The target is a DUF4351 domain-containing protein from Gammaproteobacteria.

Target sequence: MNAMLRENMQLWYQTAEERGKAQGIAQTLLYFLTDKFGQVDDKTQALIYRLDENSLFECIKRLKGAHSVQDILGQV

Starting nanobody, numbered sequentially along the chain: QVQLVETGGGLVQAGGSLRLSCAASGNIFSIDIMGWYRQAPGKQRELVAAIQDGGRAVLADSVQGRFTISRDNAKNAVYLQMNSLTPEDTAVYFCNALASTISDPSQLRKYWGQGTQVTVSS

In silico complex, binder last:
């Protein structure tokens, strides 16, 4: 395997790990939103699962002060 | 710098129990959310349970009624009590925390532990 192929495989592996972390954090946000505000519609769930890990943690920071789902997601 | 260390993993028979601990160390100013995530080979990392600093917690549907999350804010630690374990619970379990340091107290940053293996045999 040449160095270019090895580098590309390492990048893809790293990207898969990042998506896995984001998946777990998206579930966390969705569970807290559901717990606090009730059922979250399908469109909003799909949006949450497309956010990257950093954006998801920004949303999680807003959970304590929020009075609606919009207060959390309106700035993503 | 903040470091998370998971302990309490191991091999257990189906129906058994384990208790995981995660302690945060370093120049910590505050910790917001702490959580447990798991990843089995070939699967995506998934939420197990998470808990805010005030004690509000969520658990994944698959572990509801079997697992309990708790937190000791004085020790900067989070715990996962796992009861009625099945082989489907076999995974590496990771601790996560959103925390700030004394040098930058207003900036919460994410930290992941290195994980602890839990293996449930039939």
């Amino acid at each position: 395997m040449n160095a270019m192929l090895r580098e590309n495989m390492q990048l893809w592996y790293q990207t898969a790990e990042e998506r896995g972390k984001a998946q777990g954090i998206a579930q966390t946000l969705l569970y807290f939103l559901t717990d606090k505000f009730g059922q979250v519609d399908d469109k909003t769930q799909a949006l949450i699962y497309r956010l990257d890990e950093n954006s998801l943690f920004e949303c999680i920071k807003r959970l304590k002060g929020a009075h609606s789902v919009q207060d959390i997601l309106g700035q993503v | 710098q903040v470091q998370l260390v998971e302990t309490g993993g191991g091999l257990v028979q189906a129906g058994g129990s384990l208790r995981l601990s995660c302690a945060a160390s370093g120049n910590i100013f505050s910790i917001d959310i702490m959580g447990w995530y798991r990843q089995a080979p070939g699967k995506q990392r998934e939420l197990v349970a998470a808990i805010q600093d005030g004690g509000r917690a969520v658990l994944a549907d698959s572990v509801q009624g079997r697992f309990t999350i708790s937190r000791d804010n004085a020790k900067n630690a989070v715990y996962l009590q796992m009861n009625s374990l099945t082989p489907e619970d076999t995974a590496v379990y990771f601790c996560n925390a959103l925390a700030s340091t004394i040098s930058d107290p207003s900036q919460l940053r994410k930290y992941w532990g290195q994980g602890t293996q839990v293996t449930v045999s039939s």

All structures and binding outcomes here were predicted, and none was measured.

## Mutant 1: R56K, L98D, K110G

In the binder's CDR2, R56 formed a salt bridge with target D35 and leaned on K36. In CDR3, L98 packed against target F57 and K61, while K110 contacted E53 and F57 and hydrogen-bonded to N54. Carrying these substitutions, the binder was predicted to interact more strongly, and it became the current lead.

K56 kept the salt bridge, D98 touched only F57, and G110 made little contact. Binder I33 gained F57, although A50 loosened from F32 and L108 lost its backbone hydrogen bond to K61. Less positive charge near target K61 may have helped, but no substitution was tested alone.

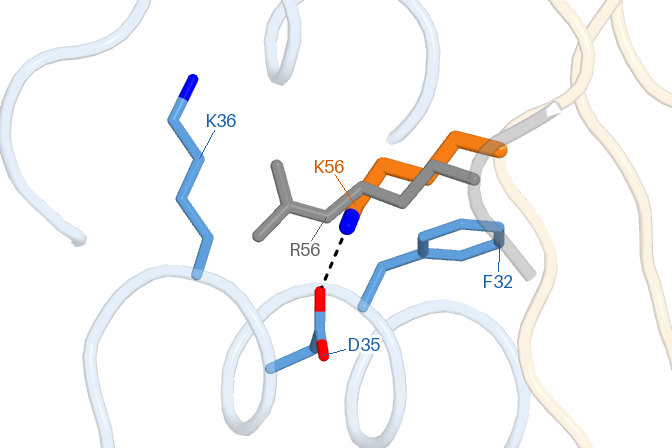
R56K beside target F32, D35 and K36, with the old side chain gray, the new one orange and target residues blue. In every panel, a dashed line is a polar contact in that particular model; a bond that most other predictions lack is treated as absent in the text.

## Mutant 2: Q52Y, G110N

Binder Q52, in CDR2, rested on target F32, and G110 grazed E53 and F57. This pair was expected to weaken the complex greatly. No reliable pose emerged, perhaps because tyrosine fitted poorly beside F32.

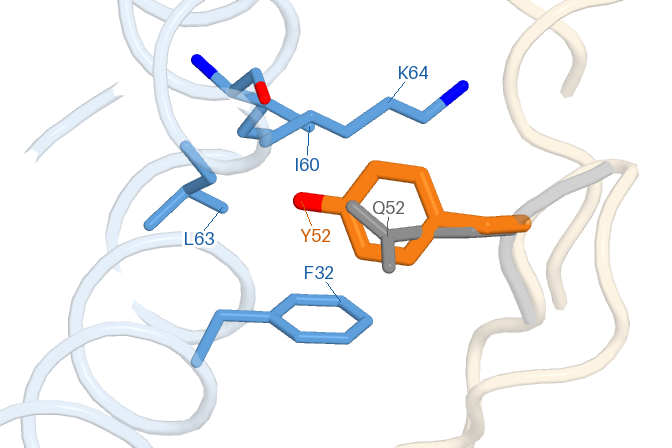
Q52Y overlaid on the lead's pose, near target F32, I60, L63 and K64.

## Mutant 3: Q52V, L59W, N96Y

Besides Q52 on target F32, these substitutions replaced two marginal contacts: CDR2 L59 with target Y31, and framework-adjacent N96 with I25, E53 and F57. They seemed to diminish predicted affinity sharply. The binder could not be placed with confidence, and two new aromatic rings may have crowded the interface.

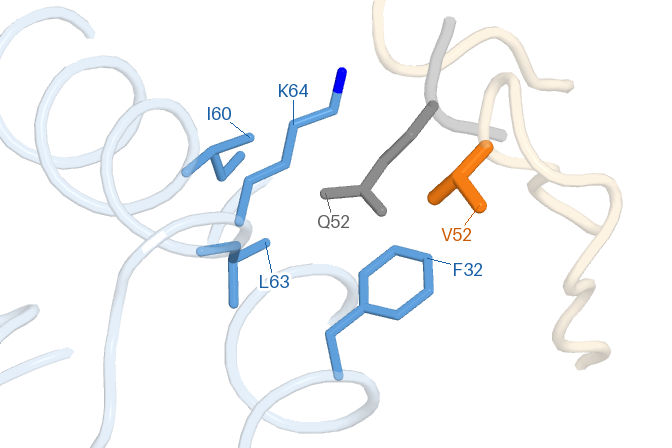
Q52V near target F32, I60, L63 and K64.

## Mutant 4: D32P, D98S

Binder D32, in CDR1, formed a salt bridge with target K64, and D98 lay against F57. With both replaced, modelled binding got far worse. The binder shifted, setting P32 against target A16 and S98 against Y13. Losing two acids near the target's lysines plausibly undermined the original pose.

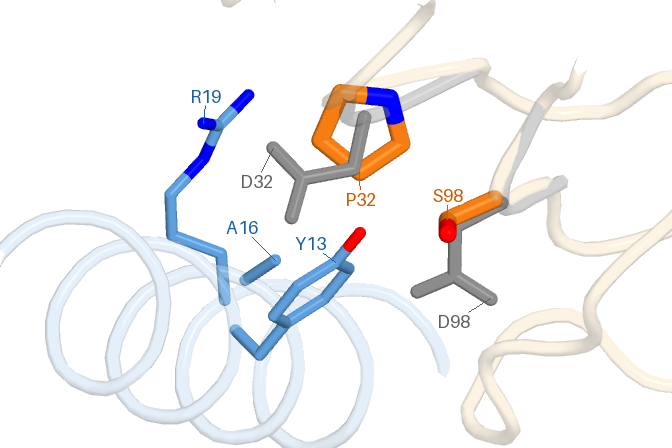
D32P and D98S near target Y13, A16 and R19, with the lead superimposed on the mutant's pose.

## Mutant 5: D32S, A50R, G110T

Binder D32 paired with target K64, A50 in CDR2 skimmed T28 and F32, and G110 sat lightly by E53 and F57. This mutant's computed interaction was much weaker than the current lead's. Its pose was uncertain. Serine cannot form a salt bridge, and arginine may have been too large for the space beside F32.

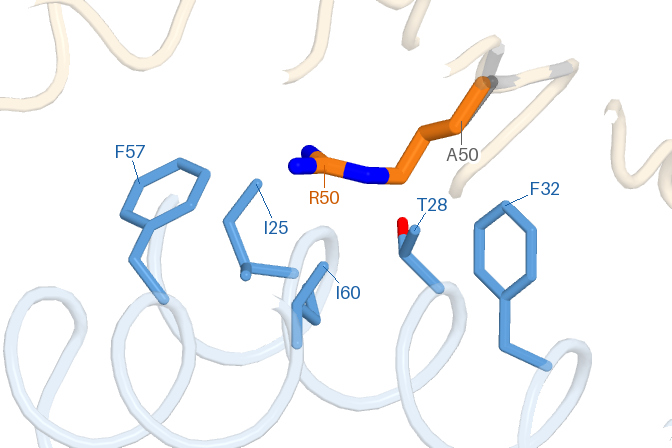
A50R overlaid on the lead's pose, among target I25, T28, F32, F57 and I60.

## Mutant 6: Q52A, K56T

Binder Q52 contacted target F32, and K56 paired with D35. These substitutions were expected to leave the complex about as strong, and the current lead was kept. The pose changed, however: A52 brushed target K43 and L47, and T56 packed on that same leucine. The tie therefore did not show that the old contacts were dispensable at the original site.

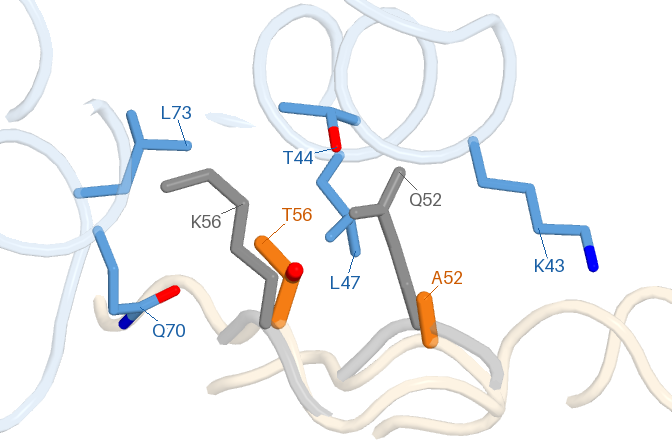
K56T and Q52A near target K43, T44, L47, Q70 and L73, with the lead superimposed on the mutant's pose.

## Mutant 7: V58A, D98F, G110L

Binder V58, in CDR2, nestled against target Y31 and F32, while D98 and, faintly, G110 met F57. The combination appeared to cut predicted affinity severely. No dependable pose was found. Alanine would cover less of the two rings, and the bulkier CDR3 may have added strain.

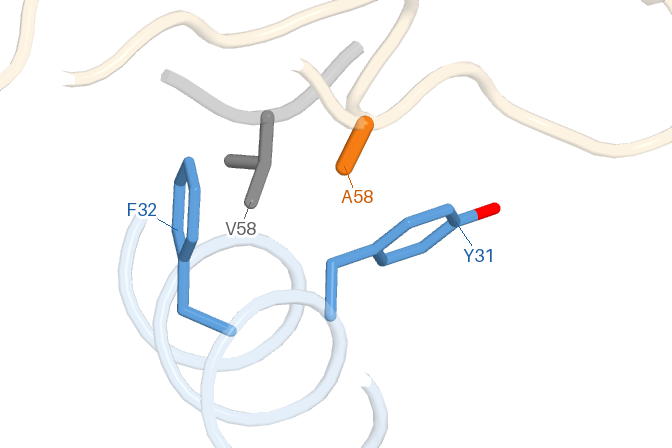
V58A beside target Y31 and F32.

## Mutant 8: V58P, N96S

Binder V58 packed on target Y31 and F32, whereas N96 hardly reached I25, E53 and F57. Here, predicted binding got much worse. The placement was unresolved, possibly because proline, which lacks a backbone NH, disturbed the strand facing those rings.

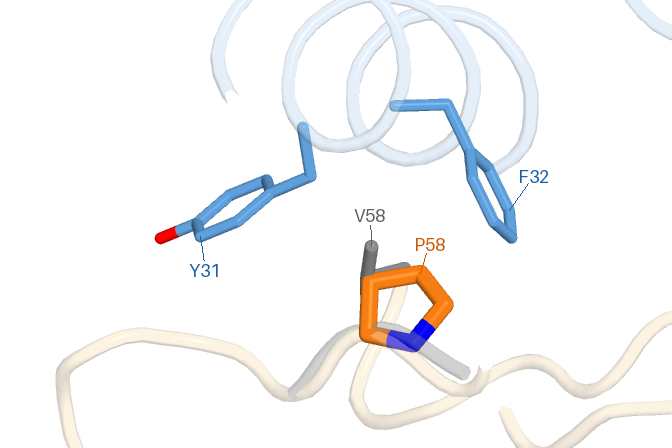
V58P overlaid on the lead's pose, beside target Y31 and F32.

## Mutant 9: A50I, L108N

Binder A50 lay just within reach of target T28 and F32, and L108 in CDR3 packed along K61. With these substitutions, the modelled interaction was far weaker. No convincing pose remained. Isoleucine may have overfilled its space, and asparagine would be a poorer partner for lysine's hydrocarbon stem.

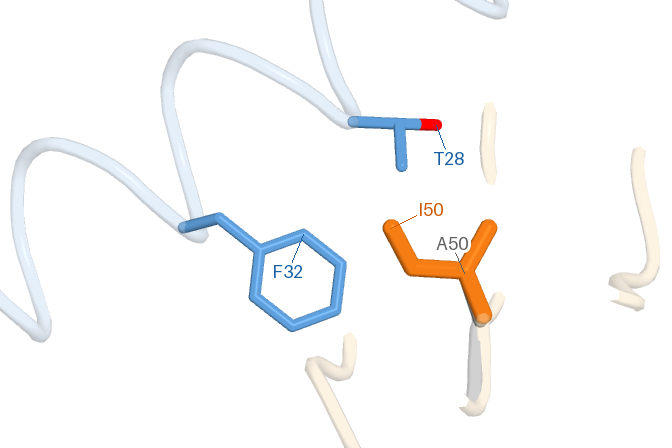
A50I overlaid on the lead's pose, beside target T28 and F32.

## Mutant 10: N96T, G110P

Both binder residues lightly touched target E53 and F57, and N96 also brushed I25. The pair was expected to weaken the complex substantially. P110 packed on E53 and F57, but T96 held no steady contact, and binder D32 lost its salt bridge to K64. Proline may have reshaped CDR3 at the expense of contacts elsewhere.

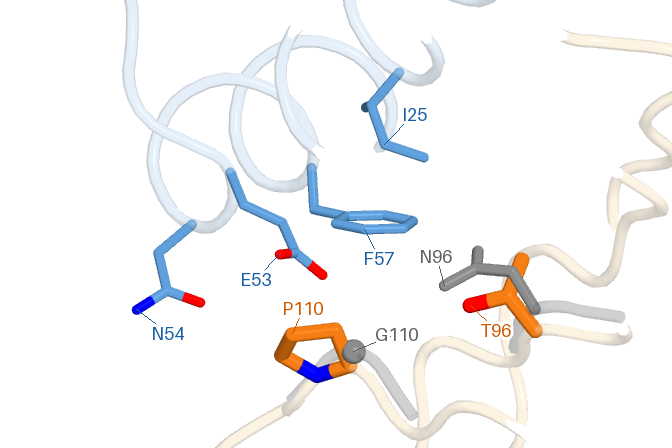
G110P and N96T near target I25, E53, N54 and F57.

## Mutant 11: A50V, V58F, D98M

Binder A50 grazed target T28 and F32, V58 contacted Y31 and F32, and D98 touched F57. These substitutions seemed to diminish computed affinity.

Each new side chain made more contact: V50 packed on T28 and F32, F58 also reached D35, and M98 added I60. Yet binder I33 lost F57 and I60, and D53 lost its salt bridge to K64. The added bulk probably displaced more useful contacts.

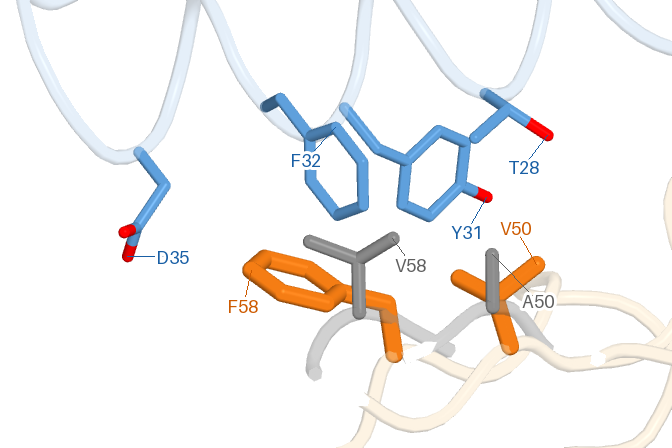
V58F and A50V beside target T28, Y31, F32 and D35.

## Mutant 12: L59N, N96A

Binder L59 only skimmed target Y31, as N96 did I25, E53 and F57. This time predicted binding got better, and the mutant became the current lead.

N59 remained marginal and A96 had no steady contact, but binder framework R45 gained a salt bridge with target E17. The substituted residues' own contacts did not explain the gain, which may have come from slightly different seating.

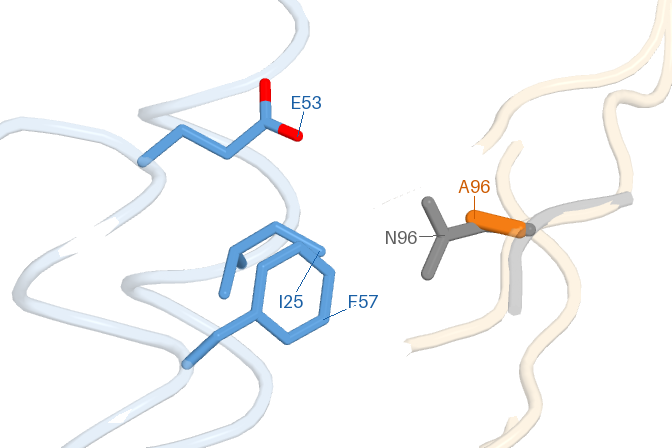
N96A near target I25, E53 and F57.

## Mutant 13: A50L, N59L, D98V

Binder A50 made slight contact with target T28 and F32, as did N59 with Y31, while D98 rested on F57. Carrying these substitutions, the binder was predicted to interact far more weakly than the current lead. Its pose was unreliable. Earlier leads had accommodated L59, so suspicion fell more on L50 or V98.

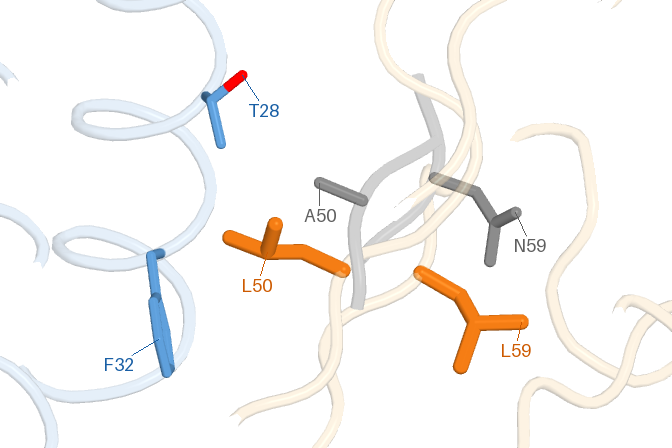
A50L and N59L, with target T28 and F32.

## Mutant 14: A50I, Q52I, N59F

Within CDR2, Q52 packed on target F32, A50 grazed T28 and F32, and N59 brushed Y31. The trio was expected to weaken the complex greatly. No clear pose emerged, suggesting that hydrophobicity alone did not make a side chain fit this aromatic patch.

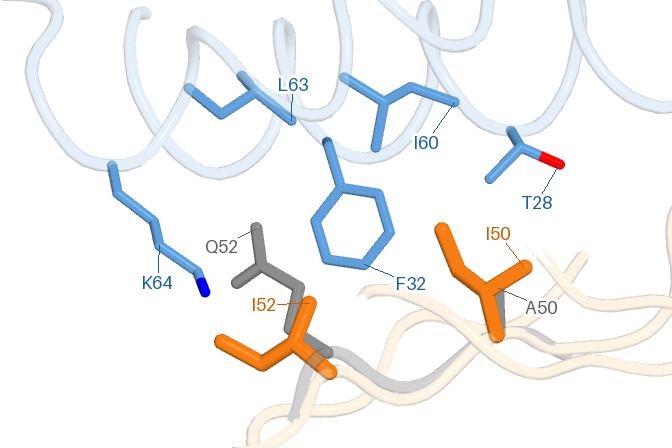
A50I and Q52I overlaid on the lead's pose, near target T28, F32, I60, L63 and K64.

## Mutant 15: D53E, V58L, S106T

Binder D53, in CDR2, paired with target K64, V58 lay on Y31 and F32, and CDR3 S106 had no lasting contact. These conservative substitutions seemed to lower predicted affinity steeply. The pose became uncertain, hinting that side-chain length mattered at 53 or 58 even with chemistry preserved.

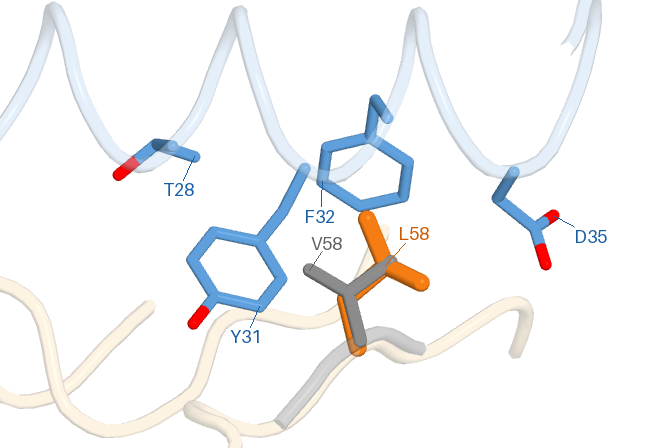
V58L overlaid on the lead's pose, near target T28, Y31, F32 and D35.

## Mutant 16: L108I, G110Q

Binder L108 leaned on target K61, and G110 scarcely met E53 and F57. With this pair, modelled binding got far worse. No trustworthy pose was obtained. Either isoleucine's branching or the loss of glycine's flexibility could have altered CDR3.

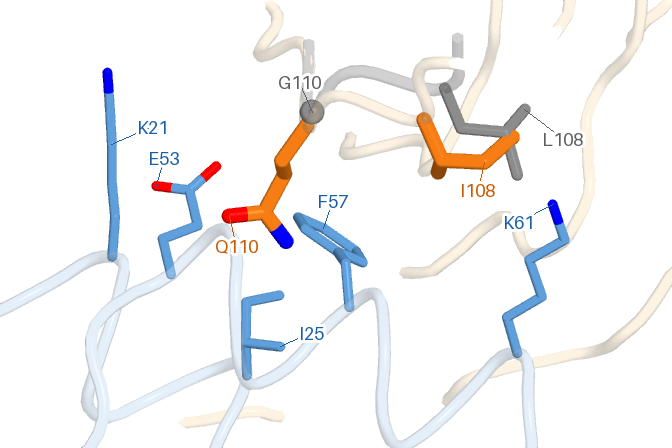
G110Q and L108I overlaid on the lead's pose, near target K21, I25, E53, F57 and K61.

## What the predictions favor

Mutant 12 was the best design overall, carrying R56K, L59N, N96A, L98D and K110G, with a confidently modelled interface.

Final sequence: QVQLVETGGGLVQAGGSLRLSCAASGNIFSIDIMGWYRQAPGKQRELVAAIQDGGKAVNADSVQGRFTISRDNAKNAVYLQMNSLTPEDTAVYFCAADASTISDPSQLRGYWGQGTQVTVSS

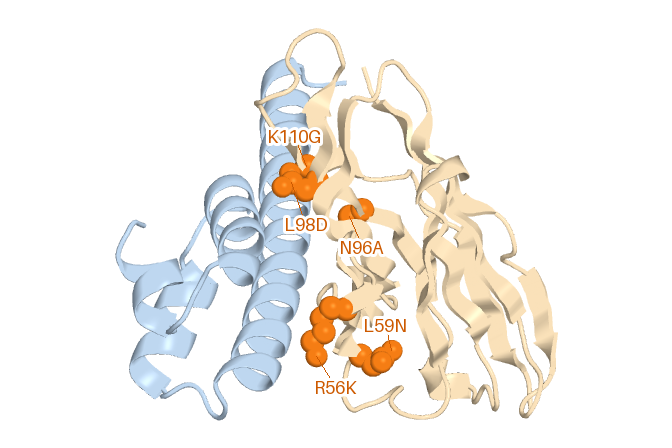
The final complex, with the target pale blue, the binder pale orange and side chains that differ from the start as orange spheres.

The predictions favor covering the target's helices with closely fitted side chains. Binder I33 packed on target F32, F57 and I60, Q52 on F32, V58 on Y31 and F32, and L108 on K61. The framework contributed through Y37, L47, D61 and W112, which combined packing with hydrogen bonds to target T28, Q27, Y31 and E53, respectively.

They also favor complementary charges: basic binder residues at 45 and 56 for target E17 and D35, and aspartate at 53, and probably 32, for K64. The best design had small residues at 50, 96 and 110, asparagine at 59 and aspartate at 98.

Enlarging A50, replacing V58, L108 or G110, and adding hydrophobic bulk at 52, 59 or 98 all accompanied weaker predicted binding. Because substitutions always came in groups, these are patterns to avoid rather than isolated effects.